# Interface substitutions in a minibinder against SSU ribosomal protein S18P-alanine acetyltransferase

Target (Terrabacteria group; possibly one domain of the protein): MIFRKASTKDLPSLAELRWDFHFEDHQPEPKVSKEVFINEFTEYLENSLNTGKWTVFIAEDNGFIISHIYIRKIDKVPKPGSIHREYGYVTNVYTKPAYRNQGIGNKLIQRVRNFAGSEHFEFLIVWPSNRAINFYEKAGFKIHNEIMEFRFD

Starting minibinder, 63 residues: SERKREIEKEVAMQAELLIEAYNSLMLVIESGKYSGEEVLGVYEDFRDILIQYVKAVVELAKQ

Backbone model:
Amino acid sequence: MIFRKASTKDLPSLAELRWDFHFEDHQPEPKVSKEVFINEFTEYLENSLNTGKWTVFIAEDNGFIISHIYIRKIDKVPKPGSIHREYGYVTNVYTKPAYRNQGIGNKLIQRVRNFAGSEHFEFLIVWPSNRAINFYEKAGFKIHNEIMEFRFD
Amino acid sequence: SERKREIEKEVAMQAELLIEAYNSLMLVIESGKYSGEEVLGVYEDFRDILIQYVKAVVELAKQ
């Protein structure tokens, strides 16, 4: 099994996984065809991977991506004591059903933490599904009740 | 102590990740099927783990 950062060559495979993940999660019917989605996904992430705005950590088994985690770098307004201030938004945690409960997701989230630490991020945030709360807590995330949300829907 | 035990767990976890990252790097290189960008990504993962491993080992030495 290979653990690595995704490159732009992986984007079609990642788009297919994102499409498949949508159906596993009881989401609404897609508004676009699979082909249109793959093209839009690839176009969006191609720039973002090249600039480092998004980083995707993957686990690959026999040439197939079987697990991934996305992290987005978010810049904060500079202040006199700290000009370069960044944090990370963790999202799109997924492991194929056949590979679940083998510690693969934990290995990926620890790599995300190591990356963020080496990049000197102030913190990581996530909006976990209810079923993912335990996963993030075991990975060292703590519930922090100071986030406020205004919904437009 | 509880703190020393927590740091020992962190060191062990980082060491396992480091071994896996090294194995991933060797598999990617030996296969000859990966681009330089992909090899660099695996190396960067190894580097990031090594940094955190060394930090954990230094913290353990302070206990």
């Amino acid at each position: 099994m290979i653990f690595r950062k995704a490159s732009t060559k992986d984007l079609p495979s990642l788009a297919e996984l994102r499409w498949d993940f949508h159906f596993e999660d009881h989401q609404p019917e897609p508004k676009v065809s699979k082909e249109v989605f793959i093209n839009e996904f690839t176009e969006y992430l191609e720039n973002s991977l090249n600039t480092g705005k998004w980083t995707v950590f993957i686990a690959e088994d026999n040439g197939f991506i079987i697990s991934h985690i996305y992290i987005r770098k978010i810049d904060k307004v500079p202040k006199p004591g700290s000009i370069h201030r960044e944090y990370g938004y963790v999202t799109n945690v997924y492991t194929k059903p056949a590979y679940r409960n083998q510690g693969i997701g934990n290995k990926l989230i620890q790599r995300v933490r190591n990356f963020a630490g080496s990049e000197h991020f102030e913190f990581l945030i996530v909006w976990p599904s209810n079923r993912a709360i335990n996963f993030y807590e075991k990975a060292g995330f703590k519930i922090h009740n100071e986030i406020m949300e205004f919904r437009f829907d | 102590s509880e703190r020393k035990r927590e740091i020992e767990k962190e060191v062990a976890m980082q060491a396992e990740l480091l071994i896996e990252a090294y194995n991933s790097l060797m598999l990617v290189i030996e296969s000859g099927k990966y681009s330089g960008e992909e090899v660099l990504g695996v190396y960067e993962d190894f580097r990031d783990i090594l940094i955190q491993y060394v930090k954990a080992v230094v913290e353990l030495a302070k206990q």

The site on the target combined strand residues (Ile2 to Lys5, Phe57 and Glu60), a nearby segment containing Ser7, Lys9 and Asp10, and a helical face running from Lys107 to Glu119. The binder approached it with two helices and the loop between them. All structures and outcomes described here are model predictions, and none was measured experimentally.

Each step was made on, and compared with, the working design, meaning the best sequence up to that point.

## Step 1: I51M

I51M, in helix 2, was predicted to be neutral and was not kept. Ile51 had only grazed target Ser118, whereas the longer methionine packed against it. Closer contact with this small polar residue apparently added little.

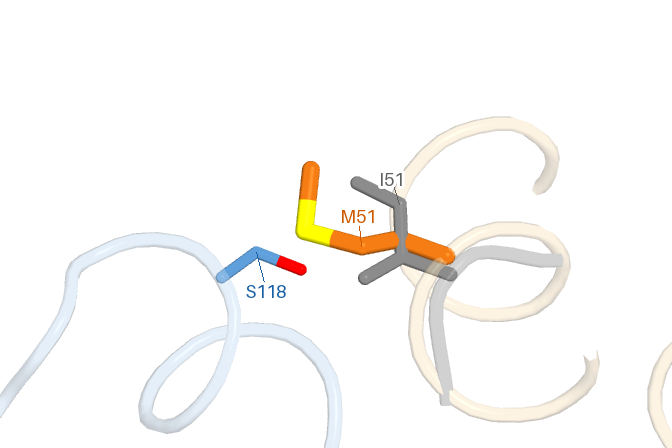
I51M beside target Ser118, with the old side chain in gray, the new one in orange and the target in blue. Throughout, dashed lines are the polar contacts of just the one model drawn; only those that persist from model to model count as bonds in the text.

## Step 2: Y34L

Predicted affinity decreased with the loop substitution Y34L, which was discarded. Tyr34 had both packed against target Glu60 and hydrogen-bonded to it. The variant could not be placed reliably on the target, but leucine has no hydroxyl to offer a carboxylate, a plausible reason for the decrease.

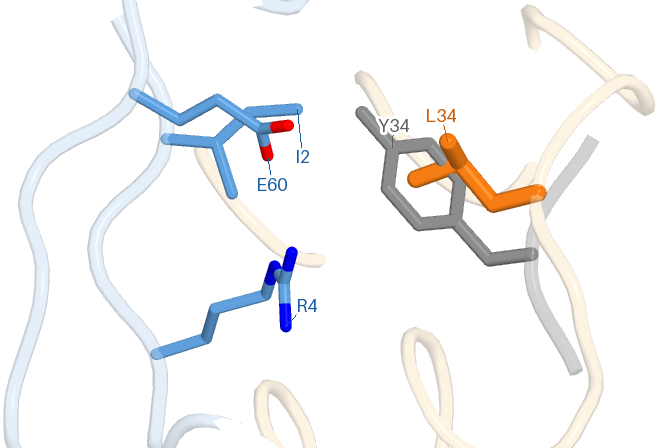
Y34L with target Ile2, Arg4 and Glu60.

## Step 3: E10W

E10W, in helix 1, was predicted to be harmless but brought no gain, so Glu10 stayed. The glutamate had lain at the fringe of the site, just reaching target Arg113, and the much larger tryptophan found no consistent partner.

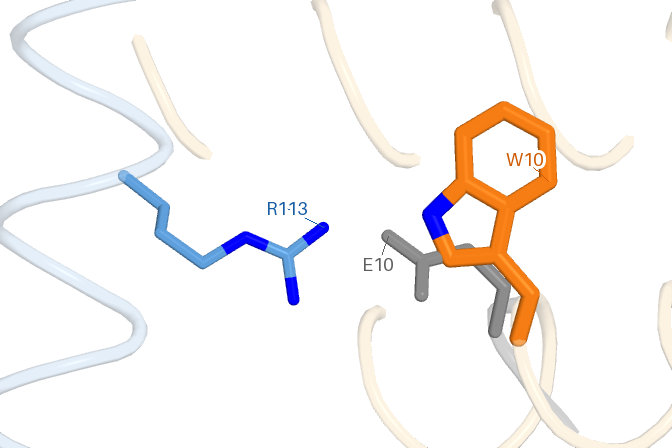
E10W near target Arg113.

## Step 4: V42A/D48H

Predicted affinity increased with V42A/D48H, both in helix 2, and the pair entered the working design. Val42 had packed against target Arg4, while alanine made no persistent contact. Asp48 had packed against target Asn114, Phe115 and Ser118 and hydrogen-bonded to the last; histidine retained only the Ser118 packing.

Nearby, binder Asp45 gained a salt bridge to target Lys5 as binder Glu44 lost one. Packing of binder Leu17 and Asp45 against target Lys107 and Arg111, respectively, also disappeared. These mostly subtractive changes did not explain the gain, and this step could not assign it to either substitution.

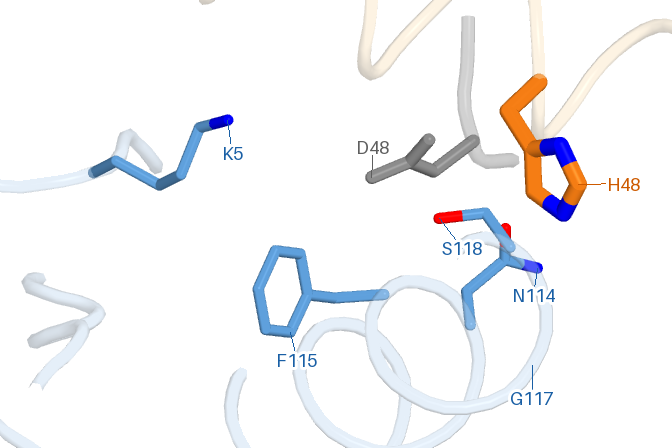
D48H with target Lys5, Asn114, Phe115, Gly117 and Ser118.

## Step 5: E20D/Y34V

E20D in helix 1, combined with Y34V in the loop, was predicted to be strongly deleterious and was rejected. Glu20 had packed against target Phe3 and formed a salt bridge with target Arg111. Tyr34 had rested on target Ile2 and Arg4 and hydrogen-bonded to Glu60. The variant's binding geometry was uncertain. Aspartate preserves charge but shortens reach, and valine lacks both ring and hydroxyl, so either could have contributed.

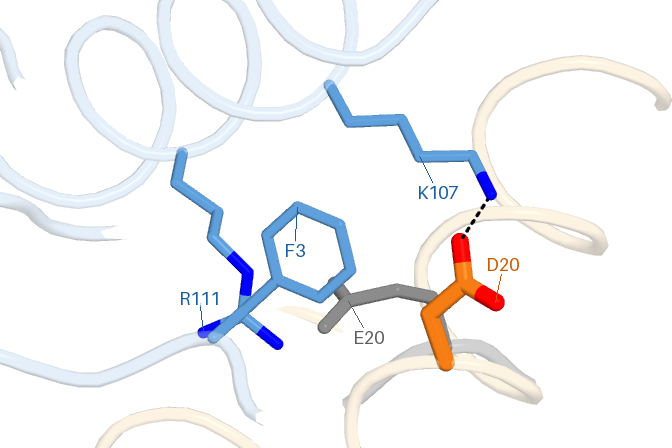
E20D with target Phe3, Lys107 and Arg111.

## Step 6: Q14E/S24K

With Q14E/S24K, both in helix 1, predicted affinity was far lower, and neither was retained. Gln14 had hydrogen-bonded to target Asn114. Ser24 had fitted against target Ile2 and Phe3, hydrogen-bonding to the Phe3 backbone. No dependable complex emerged for the variant. A long, charged lysine may not fit where serine approached the strand so closely, although the new charge at position 14 could also have mattered.

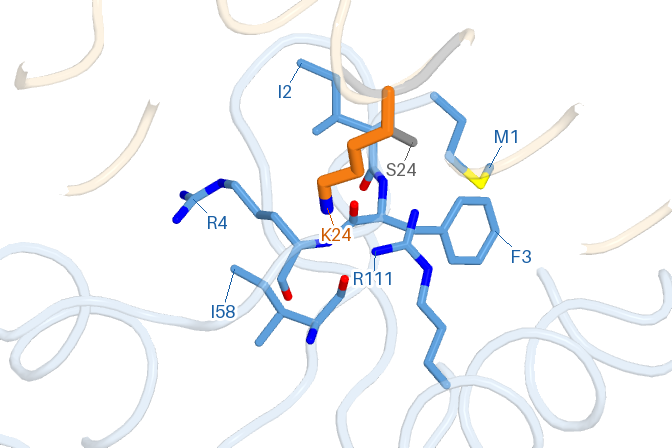
S24K overlaid on the earlier design's pose, with target Met1, Ile2, Phe3, Arg4, Ile58 and Arg111.

## Step 7: E38K/H48N

The helix 2 pair E38K/H48N was predicted to be very damaging and was dropped. Glu38 had formed salt bridges with target Arg4 and Lys9 and packed and hydrogen-bonded with Ser7, while lying close to the like-charged Asp10. His48 had packed against target Ser118. The variant's placement was unresolved. Charge reversal between two basic target residues was a possible cause, but could not be separated from the histidine replacement.

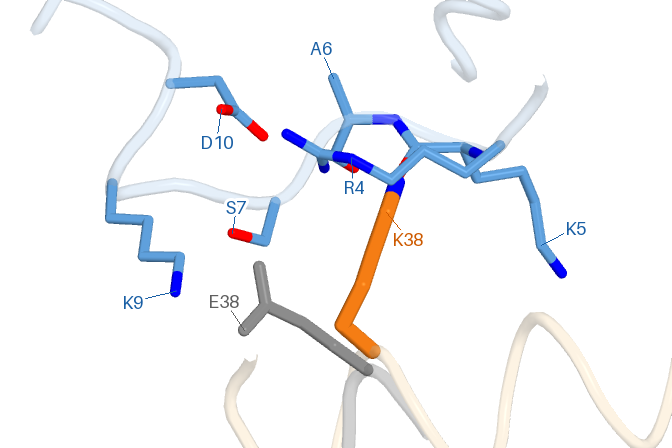
E38K overlaid on the earlier design's pose, with target Arg4, Lys5, Ala6, Ser7, Lys9 and Asp10.

## Step 8: Q14T

Predicted affinity was essentially unchanged by Q14T in helix 1, and glutamine was retained. The shorter threonine gave up the hydrogen bond to target Asn114 and made no regular contact, while binder Leu17 began packing against target Arg111. The hydrogen bond therefore seemed dispensable, or was offset by the new packing.

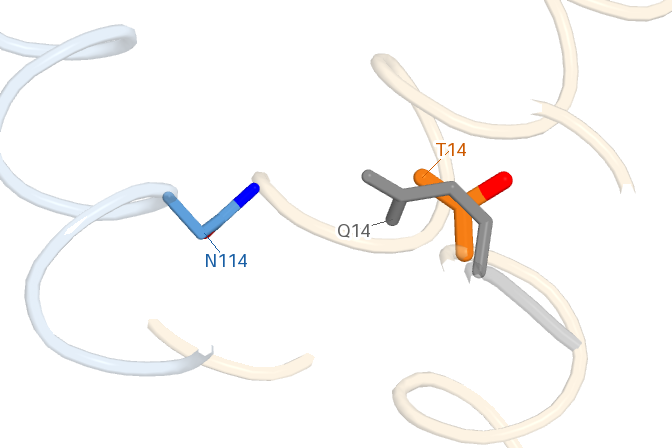
Q14T near target Asn114.

## Step 9: L27V/K33Q

L27V in helix 1, together with K33Q in the loop, was predicted to be harmful and was not adopted. Valine still packed against target Ile2, as leucine had. Lys33 had scarcely reached target Lys9, whereas Gln33 made a backbone hydrogen bond to it, and binder Tyr34 now packed there too. However, binder Val28 and Tyr34 both lost contact with target Ile2. Thinner coverage of that hydrophobic side chain may have outweighed the gains.

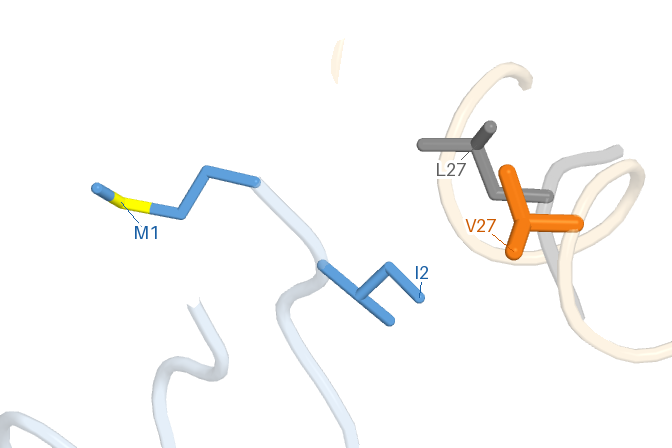
L27V with target Met1 and Ile2.

## Step 10: D45S/H48Q

Predicted affinity decreased sharply with D45S/H48Q in helix 2, leaving the working design unaltered. Asp45 had formed salt bridges to target Lys5 and Arg111, linking strand and helix, and His48 had contacted target Ser118. The variant had no well-defined pose. Serine cannot supply either salt bridge, which may account for the decrease, though its effect was not tested alone.

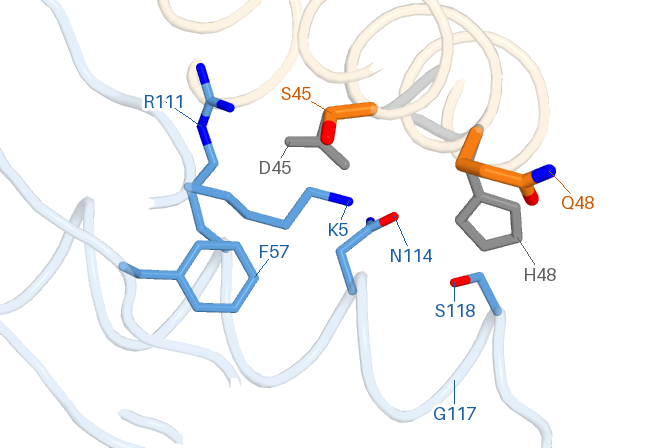
D45S/H48Q overlaid on the earlier design's pose, with target Lys5, Phe57, Arg111, Asn114, Gly117 and Ser118.

## Step 11: S24Q/H48Y

S24Q/H48Y, one substitution in each helix, was predicted to be highly deleterious and was set aside. It enlarged both the serine that hydrogen-bonded to the target Phe3 backbone and the histidine beside target Ser118. The resulting complex was too uncertain to interpret. As in step 6, crowding at position 24 was plausible, but a second substitution confounded the comparison.

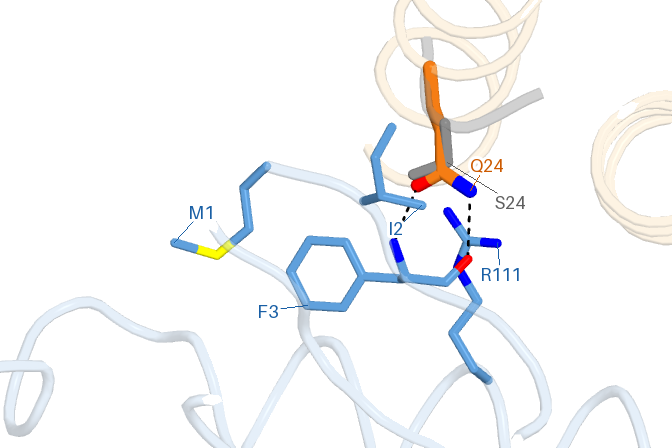
S24Q with target Met1, Ile2, Phe3 and Arg111.

## Step 12: E38Q

E38Q, in helix 2, was predicted to be strongly beneficial and was carried forward. Glutamate had paired with target Arg4 and Lys9 and contacted Ser7, at the cost of sitting near the negative Asp10. Glutamine packed against Arg4 and Lys9 and hydrogen-bonded to Asp10. An amide can donate a hydrogen bond where a carboxylate is repelled, which probably suited this patch of mixed charge.

Further along the helix, binder Gly41 gained a backbone-to-backbone hydrogen bond with target Lys5. The salt bridge to Lys5 passed from binder Asp45 back to Glu44, and Asp45 packed against target Phe57.

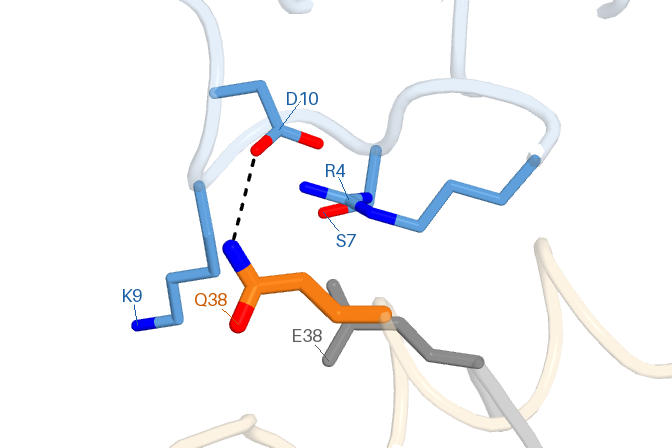
E38Q with target Arg4, Ser7, Lys9 and Asp10.

## Step 13: H48D

Restoring the original helix 2 aspartate with H48D was predicted to be tolerated, without benefit, so histidine remained. Both residues packed against target Phe115 and Ser118 and made a backbone hydrogen bond to Ser118. Aspartate added a salt bridge to target Lys5, but binder Arg47 now lay near that same positive charge. Binder Glu20 and Asp45 also lost packing against target Phe3 and Phe57, respectively. The even outcome hinted that V42A had mattered more in step 4, although the background had since changed.

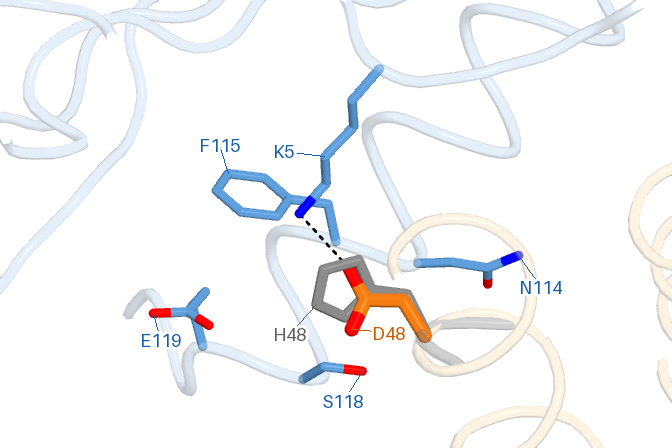
H48D with target Lys5, Asn114, Phe115, Ser118 and Glu119.

## Step 14: A21V/G41Q

Predicted affinity was much lower for A21V in helix 1 with G41Q in helix 2, and both were discarded. Valine packed against target Arg111, which alanine had only brushed. Gln41 packed against target Lys5 in place of glycine's backbone hydrogen bond. Binder Glu20 lost its salt bridge to target Arg111, and binder Gln38 lost its contacts with target Arg4 and Asp10. The added bulk appeared to displace more valuable interactions.

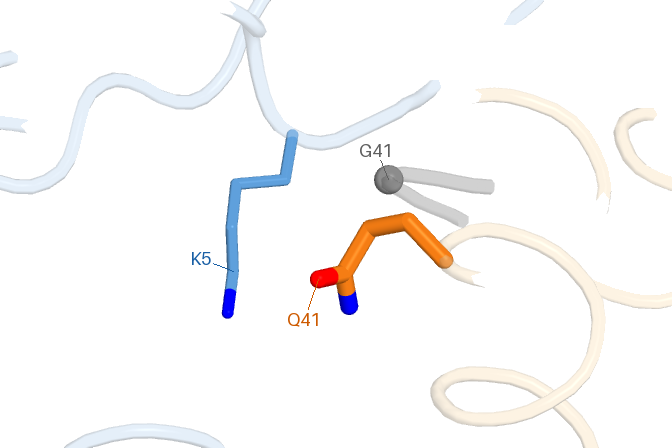
G41Q beside target Lys5.

## Step 15: A42I

A42I, in helix 2, was predicted to be severely damaging and was not kept. Alanine had lightly touched target Arg4 and Lys5, whereas isoleucine packed against Arg4. Binder Leu17 gained packing with target Arg111 and Asn114, as did binder Asp45 with target Lys5. Yet binder Gln38 lost its Arg4 and Asp10 contacts, and the Gly41 backbone bond disappeared. A branched side chain may have held helix 2 off the target strand, consistent with the gain that accompanied removal of Val42.

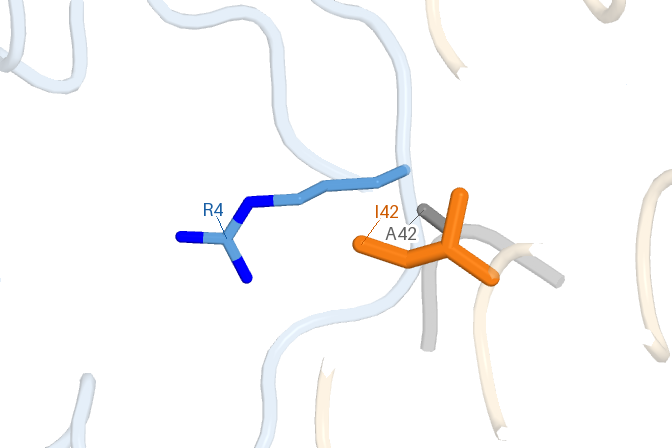
A42I beside target Arg4.

## Step 16: A21I

A large decrease in predicted affinity followed A21I in helix 1, so alanine was retained. Isoleucine packed against target Phe3 and Arg111, where alanine had made almost no contact, and binder Glu10 gained a salt bridge to target Arg113. As with Val21, the salt bridge from binder Glu20 to target Arg111 was lost. So were binder Gln38's packing against target Lys9 and the Gly41 backbone bond. This single substitution suggested that bulk at position 21 was enough to disturb both helices.

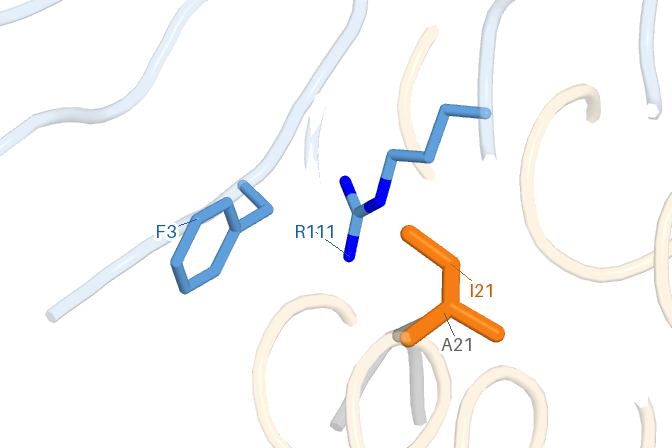
A21I with target Phe3 and Arg111.

## Step 17: Q52M

Q52M, in helix 2, was predicted to be advantageous and joined the working design. Glutamine had packed against target Asn114 and Gly117 and hydrogen-bonded to Ser118; methionine packed against all three. Its flexible, nonpolar chain may have lain better over the surface left open by glycine.

Binder His48 also rearranged, exchanging its packing and backbone bond with target Ser118 for a different hydrogen bond to that residue, plus packing and a hydrogen bond with target Lys5. Binder Asp45 lost contact with target Phe57.

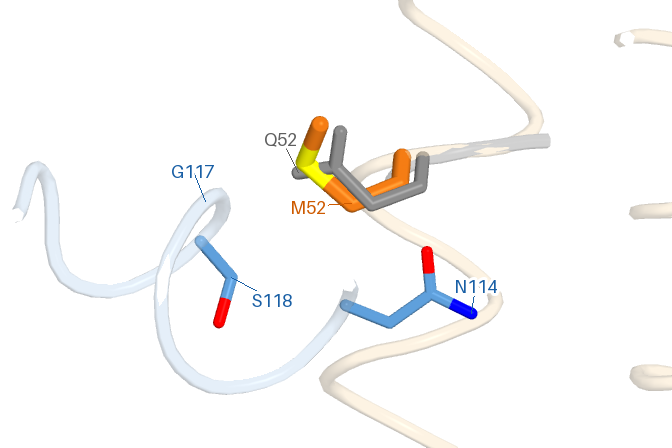
Q52M with target Asn114, Gly117 and Ser118.

## Step 18: Q38R

Predicted affinity decreased with Q38R in helix 2, and glutamine stayed. Arginine preserved the packing against target Arg4 and Lys9, replaced the Asp10 hydrogen bond with a salt bridge, and hydrogen-bonded to the Lys9 backbone. It also brought positive charge close to Arg4. Since glutamate had met a like charge at Asp10, either sign seemed to incur a repulsion that glutamine avoided.

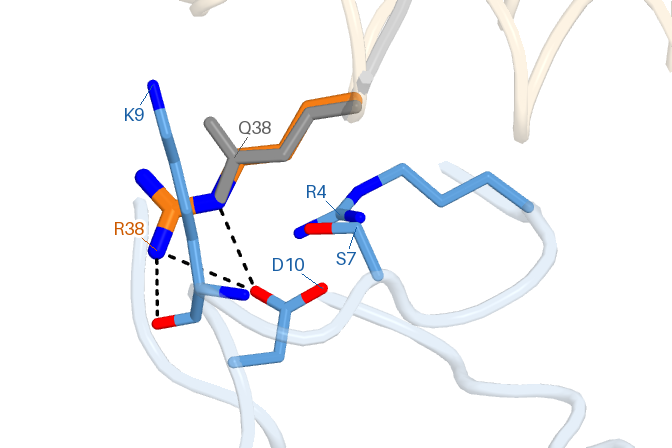
Q38R with target Arg4, Ser7, Lys9 and Asp10.

## The resulting design

The best design carried E38Q/V42A/D48H/Q52M, all in helix 2. Its predicted affinity was far higher than that of the starting sequence, and its interface was modelled with confidence.

Final sequence: SERKREIEKEVAMQAELLIEAYNSLMLVIESGKYSGEQVLGAYEDFRHILIMYVKAVVELAKQ

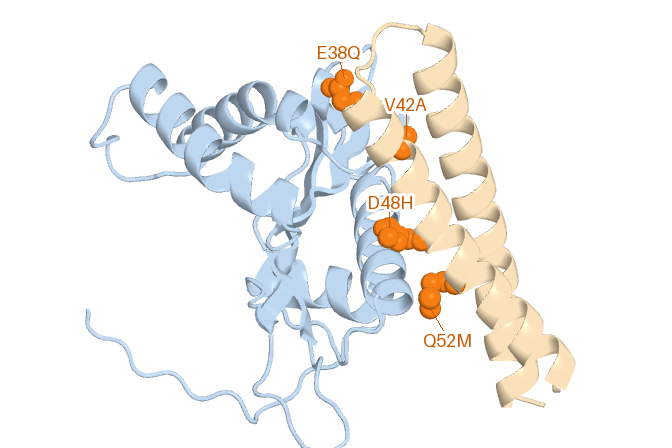
The whole final complex, with the target in pale blue, the binder in pale orange and the side chains differing from the start as orange spheres.

## What the predictions favored at this site

Along the target strand, the predictions favored close approach by small binder residues: Ala21, Ser24, Gly41 and Ala42. Ser24 and Gly41 hydrogen-bonded to the backbones of target Phe3 and Lys5. Enlargement was predicted to be very harmful, even when it added packing, with direct evidence at positions 21 and 42 and only paired substitutions at 24 and 41.

Around that center, the preferred design covered target Ile2 with Leu27, Val28 and Tyr34, the tyrosine also hydrogen-bonding to target Glu60. Binder Glu20, Glu44 and Asp45 supplied carboxylates to target Lys107, Arg111 and Lys5, although none was varied alone. Position 38, facing target Arg4, Lys9 and Asp10, favored a neutral amide over either charge. On the target helix, methionine at position 52 was preferred to glutamine against Asn114, Gly117 and Ser118.

Binder positions 10, 14 and 51 tolerated the substitutions tried, and position 48 accepted histidine or aspartate. The predictions chiefly argued against bulk at the close-fitting positions, charge at position 38, and replacing Tyr34 with an aliphatic residue.